How can a binder grip a surface where oily side chains lie among charged and polar ones? This largely helical site on a 4Fe-4S domain-containing protein from Chloroflexota poses that problem: covering hydrocarbon pays, but burying a charge without a partner costs. Every structure and outcome here reflects a prediction model's view of the interface, not a laboratory measurement.

Target sequence: MSDNDLLCHGFTITHVLDCLADPTKNRVIAEFSNDISPVFPYLNAILPNLMYNPGANTVTIKREWRILTFYPHVAVMAKVDGAEDAAVQLEWFQDLCNDTWQQREEISPCHEKRKLLGPLDVYRLLPKLNCKACGEATCMAFAFGLLLGSHHLSECARLQENAFVEGGRRLAELLG

Starting nanobody: EVQLVESGGGLVQAGGSLRLSCVASGISSRLFNMAWYRQPPGNERDWVATILILKTEYADSVKGRFTVSRDNAKNTLYLQMNSLEPEDTATYYCWDKYREIWGQGTLVTVSS

Computed backbone of the complex, before any changes:
């Protein structure tokens, strides 16, 4: 059994502000009792939709309409439904941090900002057979679907064939 | 990006056993904080079991009958269901808590 220390020890909501972008929502600010940023490279490695900025030492997570930005000691949560909603998001993030931290020896941390992929980067690694089995007319359309989240790699069975398996492996690394 | 696919559902007599599988695909090969839920016909999804780092947790209704386990080499989560009862009839889903991904579900029908 490896280390099961807790990283995030707690938080306090300090500000509940109007959300300038949506007056029906709030921007809520909270402070963590300790530096939580050691977990950020690990979160970056396991959460495909997380935006990690190592220069600013921040992570940003979108949960539905909410935009949650976490700094070493601070959370700024935009488009939340008040302090009660923000507390739910903070508890979720605290649990995420602590669960990830306890498993960190099983995770290869990623200390770099994730590369932004374009459709051609994805297409280059697909079989390019345009077989339509995935439901799209072309592999280029499938590449767009992969980037937009409307498709998954498993929908292209051809990636299991020997000629295409390396492209599939590479796509799994890049997309997830 | 992780996809989850359940399998192993089917028709089984009361008192019987069934093993469900949930296969994860994606760049990350490990299942971290996973759970099984079930949705009985006409009802909401109910929590069944959670796999944690050091131990598993079970709903009271399945304790002693169901066992969750994980095979990291195969990126697979298992649910072993023994002593099945008609009340266990449901569509069973695996769920990745922090990636917020549900599988498609696999139907389990327990006949009396």
């Amino acid at each position: 059994m490896s280390d099961n220390d807790l990283l995030c020890h707690g938080f306090t909501i300090t500000h509940v502000l109007d959300c300038l972008a949506d007056p029906t929502k709030n921007r809520v600010i909270a402070e963590f009792s300790n530096d939580i940023s050691p977990v950020f490279p690990y979160l970056n490695a396991i959460l495909p939709n997380l935006m990690y900025n190592p220069g600013a030492n921040t992570v940003t997570i979108k949960r539905e309409w909410r935009i949650l930005t976490f700094y070493p000691h601070v959370a700024v949560m935009a488009k939340v439904d008040g302090a009660e909603d923000a507390a739910v998001q903070l508890e979720w993030f605290q649990d995420l941090c602590n669960d990830t931290w306890q498993q960190r020896e099983e995770i290869s941390p990623c200390h770099e900002k994730r590369k932004l992929l374009g459709p051609l980067d994805v297409y280059r690694l697909l079989p390019k057979l345009n077989c339509k089995a995935c439901g799209e007319a072309t592999c280029m359309a499938f590449a767009f679907g992969l980037l937009l989240g409307s498709h998954h790699l498993s929908e292209c069975a051809r990636l299991q064939e020997n000629a295409f398996v390396e492209g599939g492996r590479r796509l799994a690394e890049l997309l997830g | 990006e992780v996809q989850l696919v359940e399998s192993g559902g089917g028709l089984v007599q009361a008192g019987g056993s069934l093993r469900l599988s949930c296969v994860a695909s994606g760049i990350s090969s490990r299942l971290f904080n996973m759970a099984w839920y079930r949705q009985p016909p006409g009802n909401e999804r109910d929590w069944v079991a959670t796999i944690l780092i050091l131990k598993t947790e079970y709903a009271d209704s399945v304790k002693g009958r169901f066992t969750v386990s994980r095979d990291n080499a195969k990126n697979t989560l298992y649910l072993q269901m023994n002593s099945l009862e008609p009340e266990d009839t449901a569509t069973y889903y695996c769920w990745d808590k922090y990636r917020e991904i549900w599988g498609q579900g696999t139907l389990v029908t327990v006949s009396s």

Numbering runs sequentially along each chain, with no antibody scheme. All mutations are in the binder, and each candidate is built on the current lead, initially the starting nanobody.

Q: In the binder, Ile27 grazes target Glu173 and Leu174, and Lys97 grazes target Trp92 and Asp95. Is I27F with K97Y predicted to outperform the current lead?

A: No, it greatly underperforms. No reliable pose emerges, so contacts cannot show which mutation is responsible. Neither is kept.

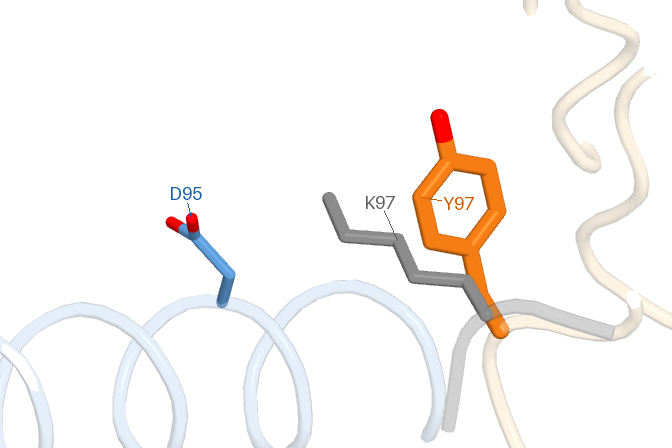
K97Y on the earlier pose near target Asp95, with the old side chain gray, the new orange and the target blue. Each close-up shows one of several predicted models, with close polar atoms joined by dashes; the text follows the consensus of the predictions, so the two can differ.

Q: Binder Ile53 rests against target Gln103, while binder Tyr98 lies against target Trp92, Asp95, Leu96 and Asp99, hydrogen-bonding to the last three. How do I53A and Y98S change binding?

A: They sharply erode predicted binding and are dropped. The binder's placement becomes uncertain, perhaps because both smaller side chains cover too little surface.

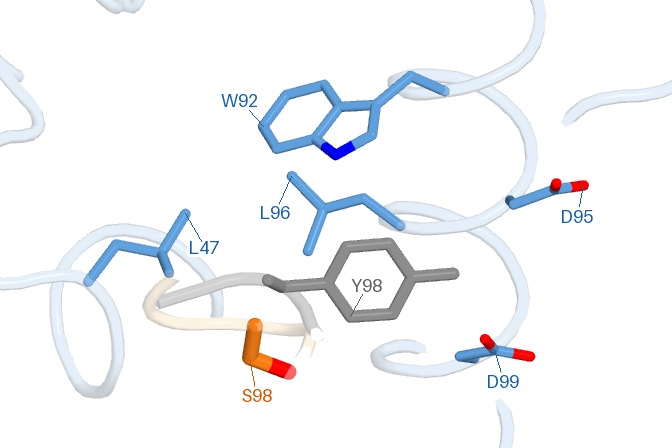
Y98S on the earlier pose, with target Trp92, Asp95, Leu96 and Asp99.

Q: In CDR1, Ile27 has little contact, Arg30 hydrogen-bonds to target Glu106's backbone, and Phe32 meets target Ile46 and Ile107. Do I27F, R30V and F32L favour or disfavour binding?

A: They favour predicted binding, and this candidate becomes the current lead. Phe27 covers target Ala45, Ile46, Leu47, Pro48 and Arg114. Val30 meets target Ile107, and Leu32 fits against target Ile46, Thr100 and Gln103. Binder Lys97 also gains a salt bridge to target Asp95. Broader hydrophobic packing probably helps, though no mutation earns sole credit. The earlier loss with I27F may reflect K97Y or the different CDR1 neighbours.

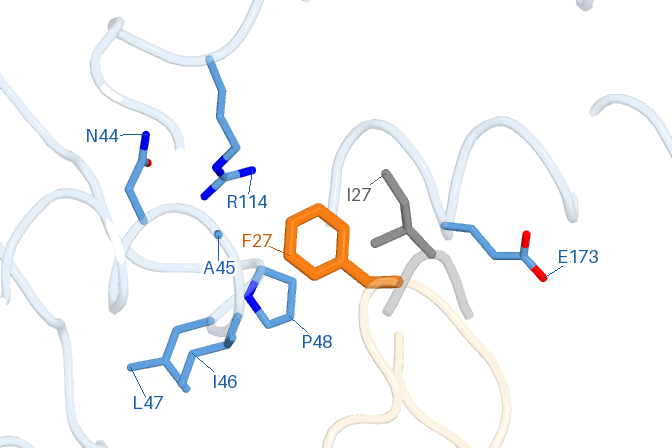
I27F beside target Ala45, Ile46, Leu47, Pro48 and Arg114.

Q: Binder Val30 touches target Ile107, and Leu32 touches target Ile46, Thr100 and Gln103. Does V30Y with L32N outperform the current lead?

A: No, it is predicted to do far worse, with no dependable pose. Tyrosine may crowd the loop, and polar asparagine may suit target Ile46 poorly.

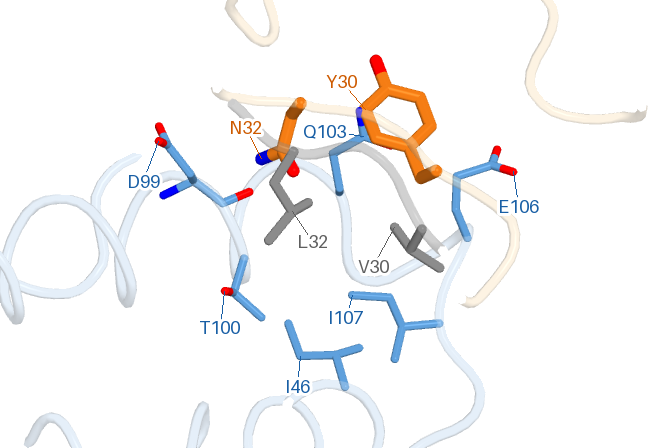
L32N and V30Y on the earlier pose, with target Ile46, Thr100 and Ile107.

Q: Binder Leu31 skims target Gln103, while Tyr98 holds the target helix from Trp92 to Asp99. What do L31Y and Y98K do to binding?

A: They severely weaken modelled binding, leaving the pose unresolved. Although lysine complements nearby acids in charge, it probably cannot replace a ring's broad face.

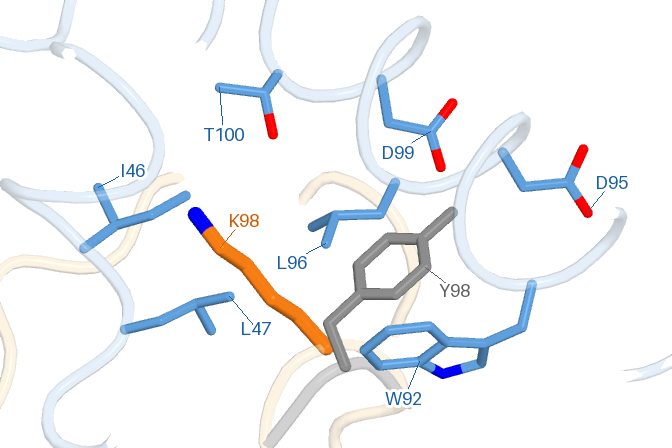
Y98K on the earlier pose, with target Trp92, Asp95 and Asp99.

Q: Next to helix-bound Tyr98, binder Arg99 hydrogen-bonds to target Ile46's backbone. Do Y98L and R99A favour binding?

A: They strongly disfavour it in the prediction, and no convincing complex forms. Neither new side chain can hydrogen-bond, a plausible cost.

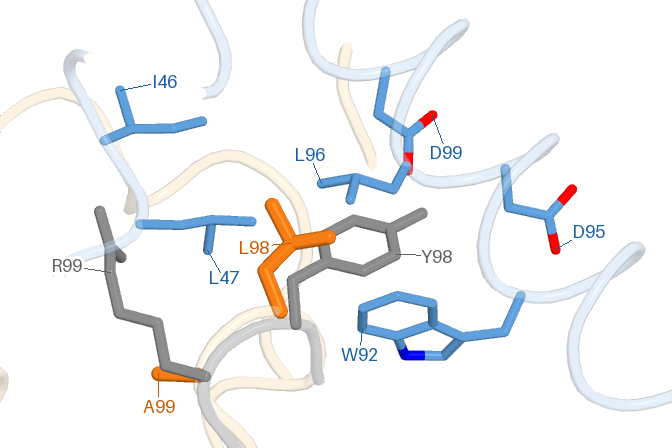
Y98L and R99A on the earlier pose, with target Ile46, Asp95 and Asp99.

Q: Binder Phe27 and Leu32 both touch target Ile46, and Tyr98 bonds to target Asp99. Does combining F27W, L32Q and Y98I beat the current lead?

A: No, predicted binding falls steeply. Without a trustworthy pose, added bulk, added polarity and lost hydrogen bonds all remain possible causes.

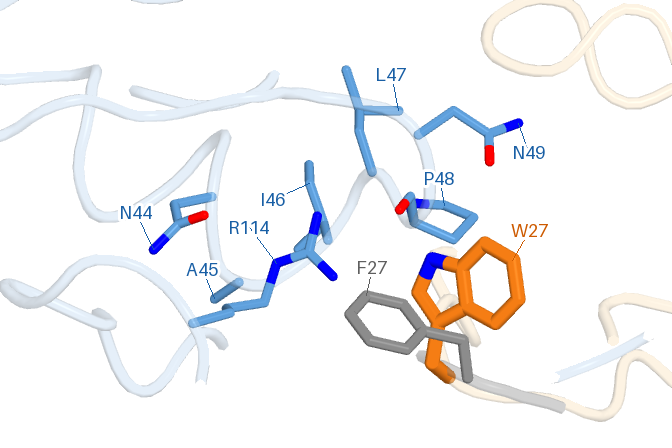
F27W on the earlier pose, with target Ile46, Pro48 and Arg114.

Q: Binder Asn33 only brushes target Asp99, and binder Leu52 makes no lasting contact. How do N33K and L52G change binding?

A: They boost predicted binding, and both enter the current lead. Lys33 forms a salt bridge with target Asp99, which may explain the gain. Gly52 has no steady contact either, but could help by altering CDR2 flexibility.

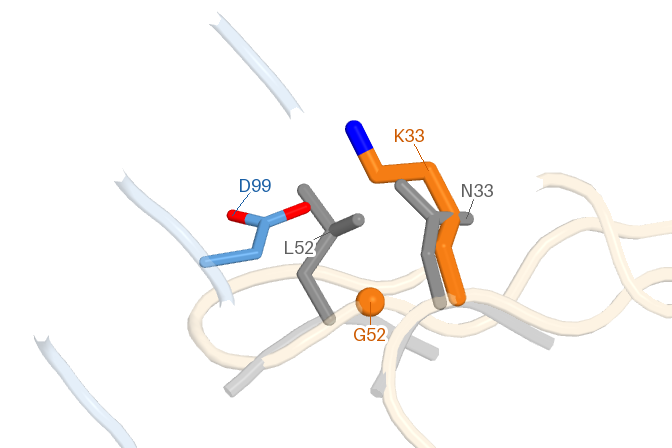
N33K and L52G with target Asp99.

Q: Binder Phe27 covers the target patch around Ile46, while Lys33 and Tyr98 both engage target Asp99. Do F27I, K33Y and Y98L help or hinder binding?

A: They greatly hinder computed binding, and the binder finds no clear position. Giving up two contacting rings and a salt bridge may be too much.

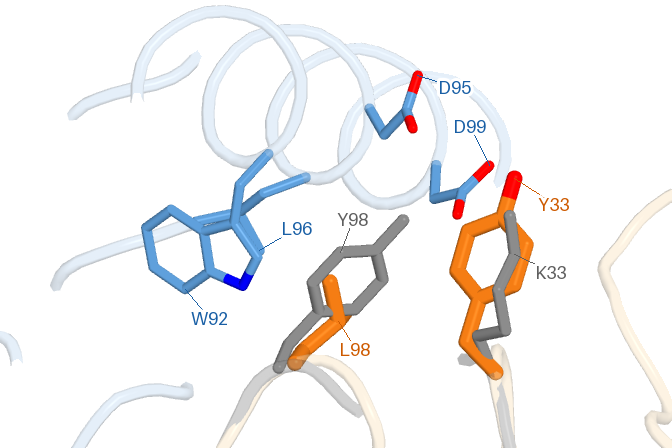
Y98L and K33Y on the earlier pose, with target Trp92 and Asp99.

Q: Binder Val30 leans on target Ile107, and Tyr98 on the target helix around Leu96. Does V30K with Y98L outperform the current lead?

A: No, it falls far behind in the prediction, without a reliable pose. Y98L has now lost in three combinations, suggesting that hydrophobicity alone is insufficient there, though a charge beside target Ile107 could also hurt.

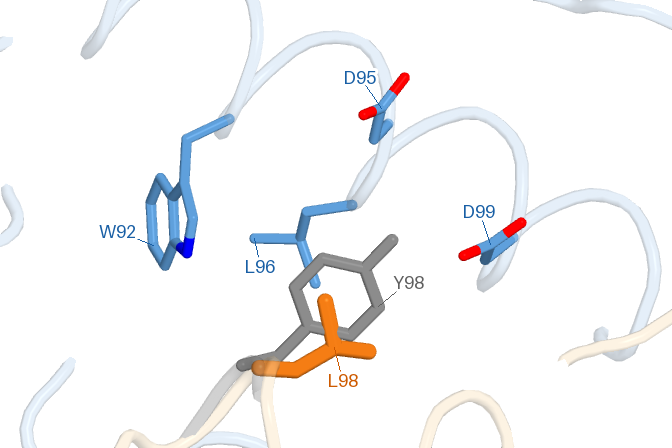
Y98L on the earlier pose, with target Trp92, Asp95, Leu96 and Asp99.

Q: Binder Leu32 now contacts target Thr100 and Gln103, and Lys33 pairs with target Asp99. How do L32F and K33P affect binding?

A: They erode predicted binding heavily. Phe32 reaches target Ile46, Leu96, Asp99 and Thr100, and binder Leu31 gains a backbone hydrogen bond to target Gln103. But Pro33 loses the salt bridge, and binder Phe27 leaves target Ala45, Ile46 and Leu47. The larger ring or rigid proline may distort CDR1, so local gains cost contacts elsewhere.

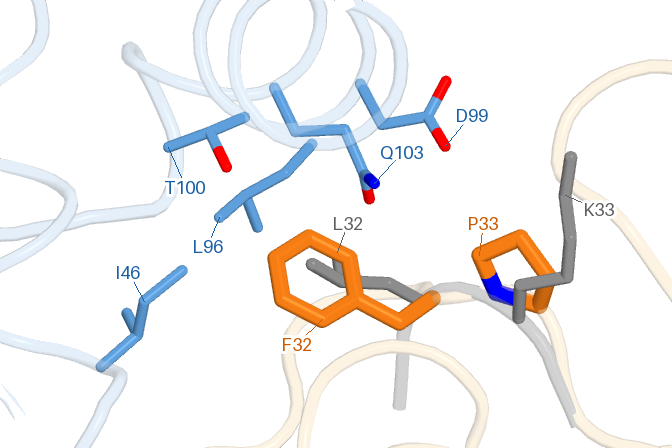
L32F and K33P near target Ile46 and Asp99, with the old binder laid onto the new pose.

Q: Binder Phe27 spans target Ala45 to Pro48, and Tyr98 bonds to target Asp95 and Asp99. Do F27Y and Y98N favour or disfavour binding?

A: They strongly disfavour modelled binding, and no firm pose results. Losing the Tyr98 ring is again a suspect, so the added hydroxyl at 27 cannot be judged separately.

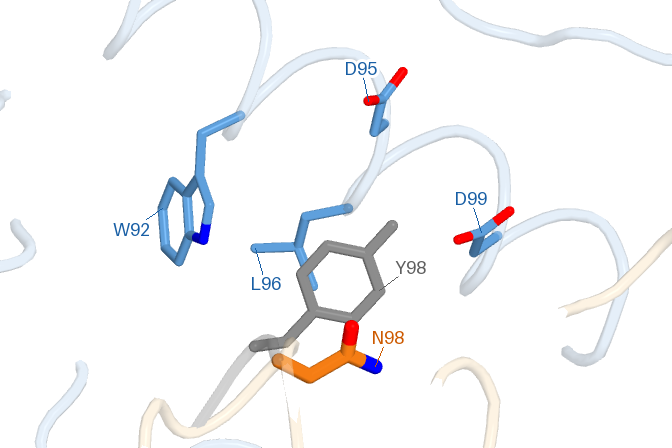
Y98N on the earlier pose, with target Trp92, Asp95 and Asp99.

Q: Binder Leu32 sits against target Thr100 and Gln103, and binder Glu100 forms a salt bridge with target Arg63. Does L32R with E100D surpass the current lead?

A: No, it is predicted to bind far worse, with uncertain placement. Arginine may be hard to bury, and the shorter aspartate may not reach target Arg63.

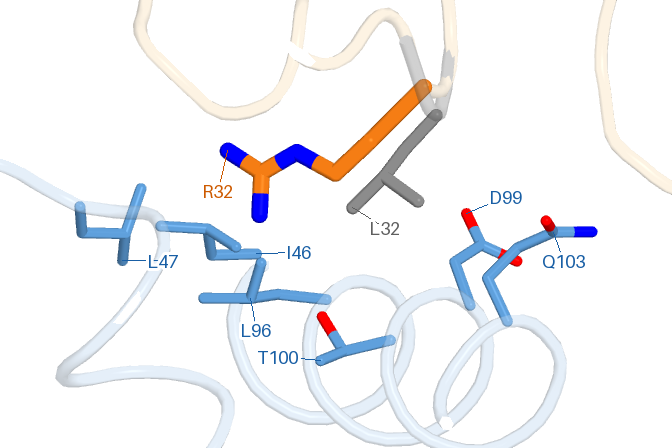
L32R on the earlier pose, with target Ile46, Thr100 and Gln103.

Q: Binder Val30 contacts target Ile107, while Leu32 contacts target Thr100 and Gln103. How do V30N and L32Y change binding?

A: They greatly reduce predicted binding, so the current lead stands. Tyr32 touches target Ile46, Thr100, Gln103 and Ile107, but Asn30 scarcely reaches target Ile46 and Glu106, and binder Lys33 loses its salt bridge. Weaker packing at 30 or a loop shifted by the ring may be responsible.

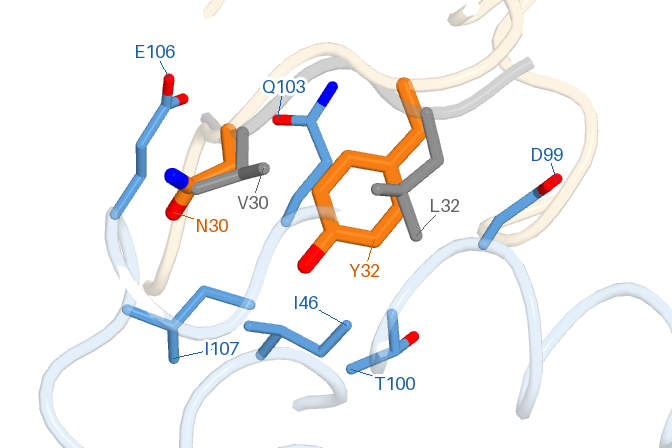
L32Y and V30N with target Ile46, Gln103, Glu106 and Ile107.

Q: Binder Lys33 pairs with target Asp99, while Leu54 only grazes target Gln102. Do K33N and L54D favour or disfavour binding?

A: They favour predicted binding, and both are kept. Asp54 hydrogen-bonds to target Gln102 and the backbone of target Met1. Asn33 gives up the salt bridge, while binder Leu32 settles against target Asp99. The new contacts seem to outweigh that loss, so the bridge appears dispensable.

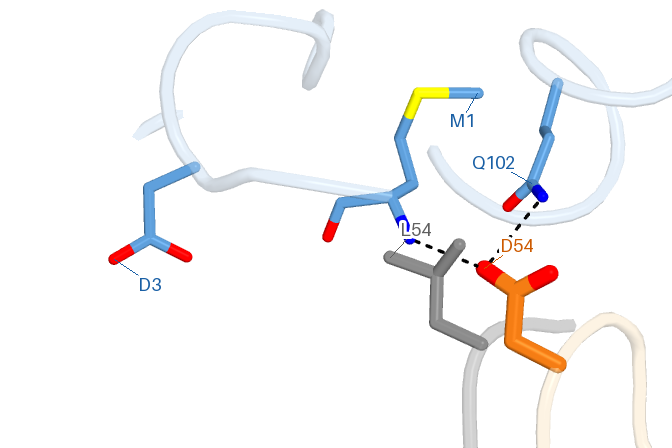
L54D with target Met1, Asp3 and Gln102.

This candidate is the best overall and is predicted to bind far better than the start, with a confidently modelled interface. It carries I27F, R30V, F32L, L52G and L54D.

Final sequence: EVQLVESGGGLVQAGGSLRLSCVASGFSSVLLNMAWYRQPPGNERDWVATIGIDKTEYADSVKGRFTVSRDNAKNTLYLQMNSLEPEDTATYYCWDKYREIWGQGTLVTVSS

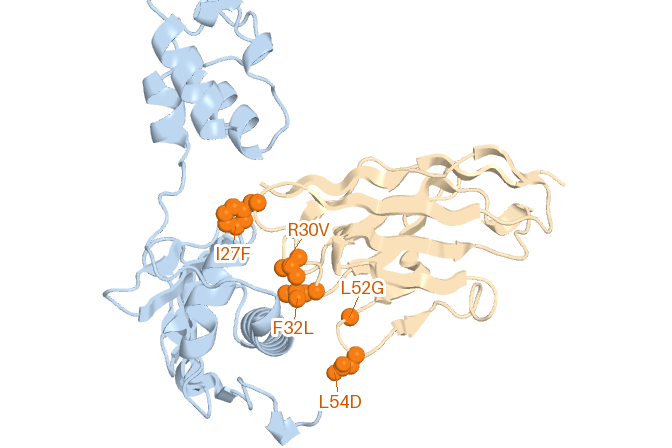
The final complex, with the target pale blue, the binder pale orange and the mutated side chains as orange spheres.

For this target, the predictions favour a hydrophobic CDR1: Phe27 over target Ala45 to Pro48, compact Val30 against target Ile46, and Leu32 against target Asp99, Thr100 and Gln103. In CDR3 they favour Tyr98, which combines ring packing with hydrogen bonds along the target helix. Around these sit matched polar partners: Lys97 for target Asp95, Arg99 for target Ile46's backbone, Glu100 for target Arg63, and Asp54 for target Met1 and Gln102.

The predictions argue against aliphatic, small polar or charged replacements for binder Tyr98, polar or bulky residues at 30, aromatic or polar residues at 32, and proline at 33. Because every candidate carries several mutations, these preferences are inferred from combinations rather than established one position at a time.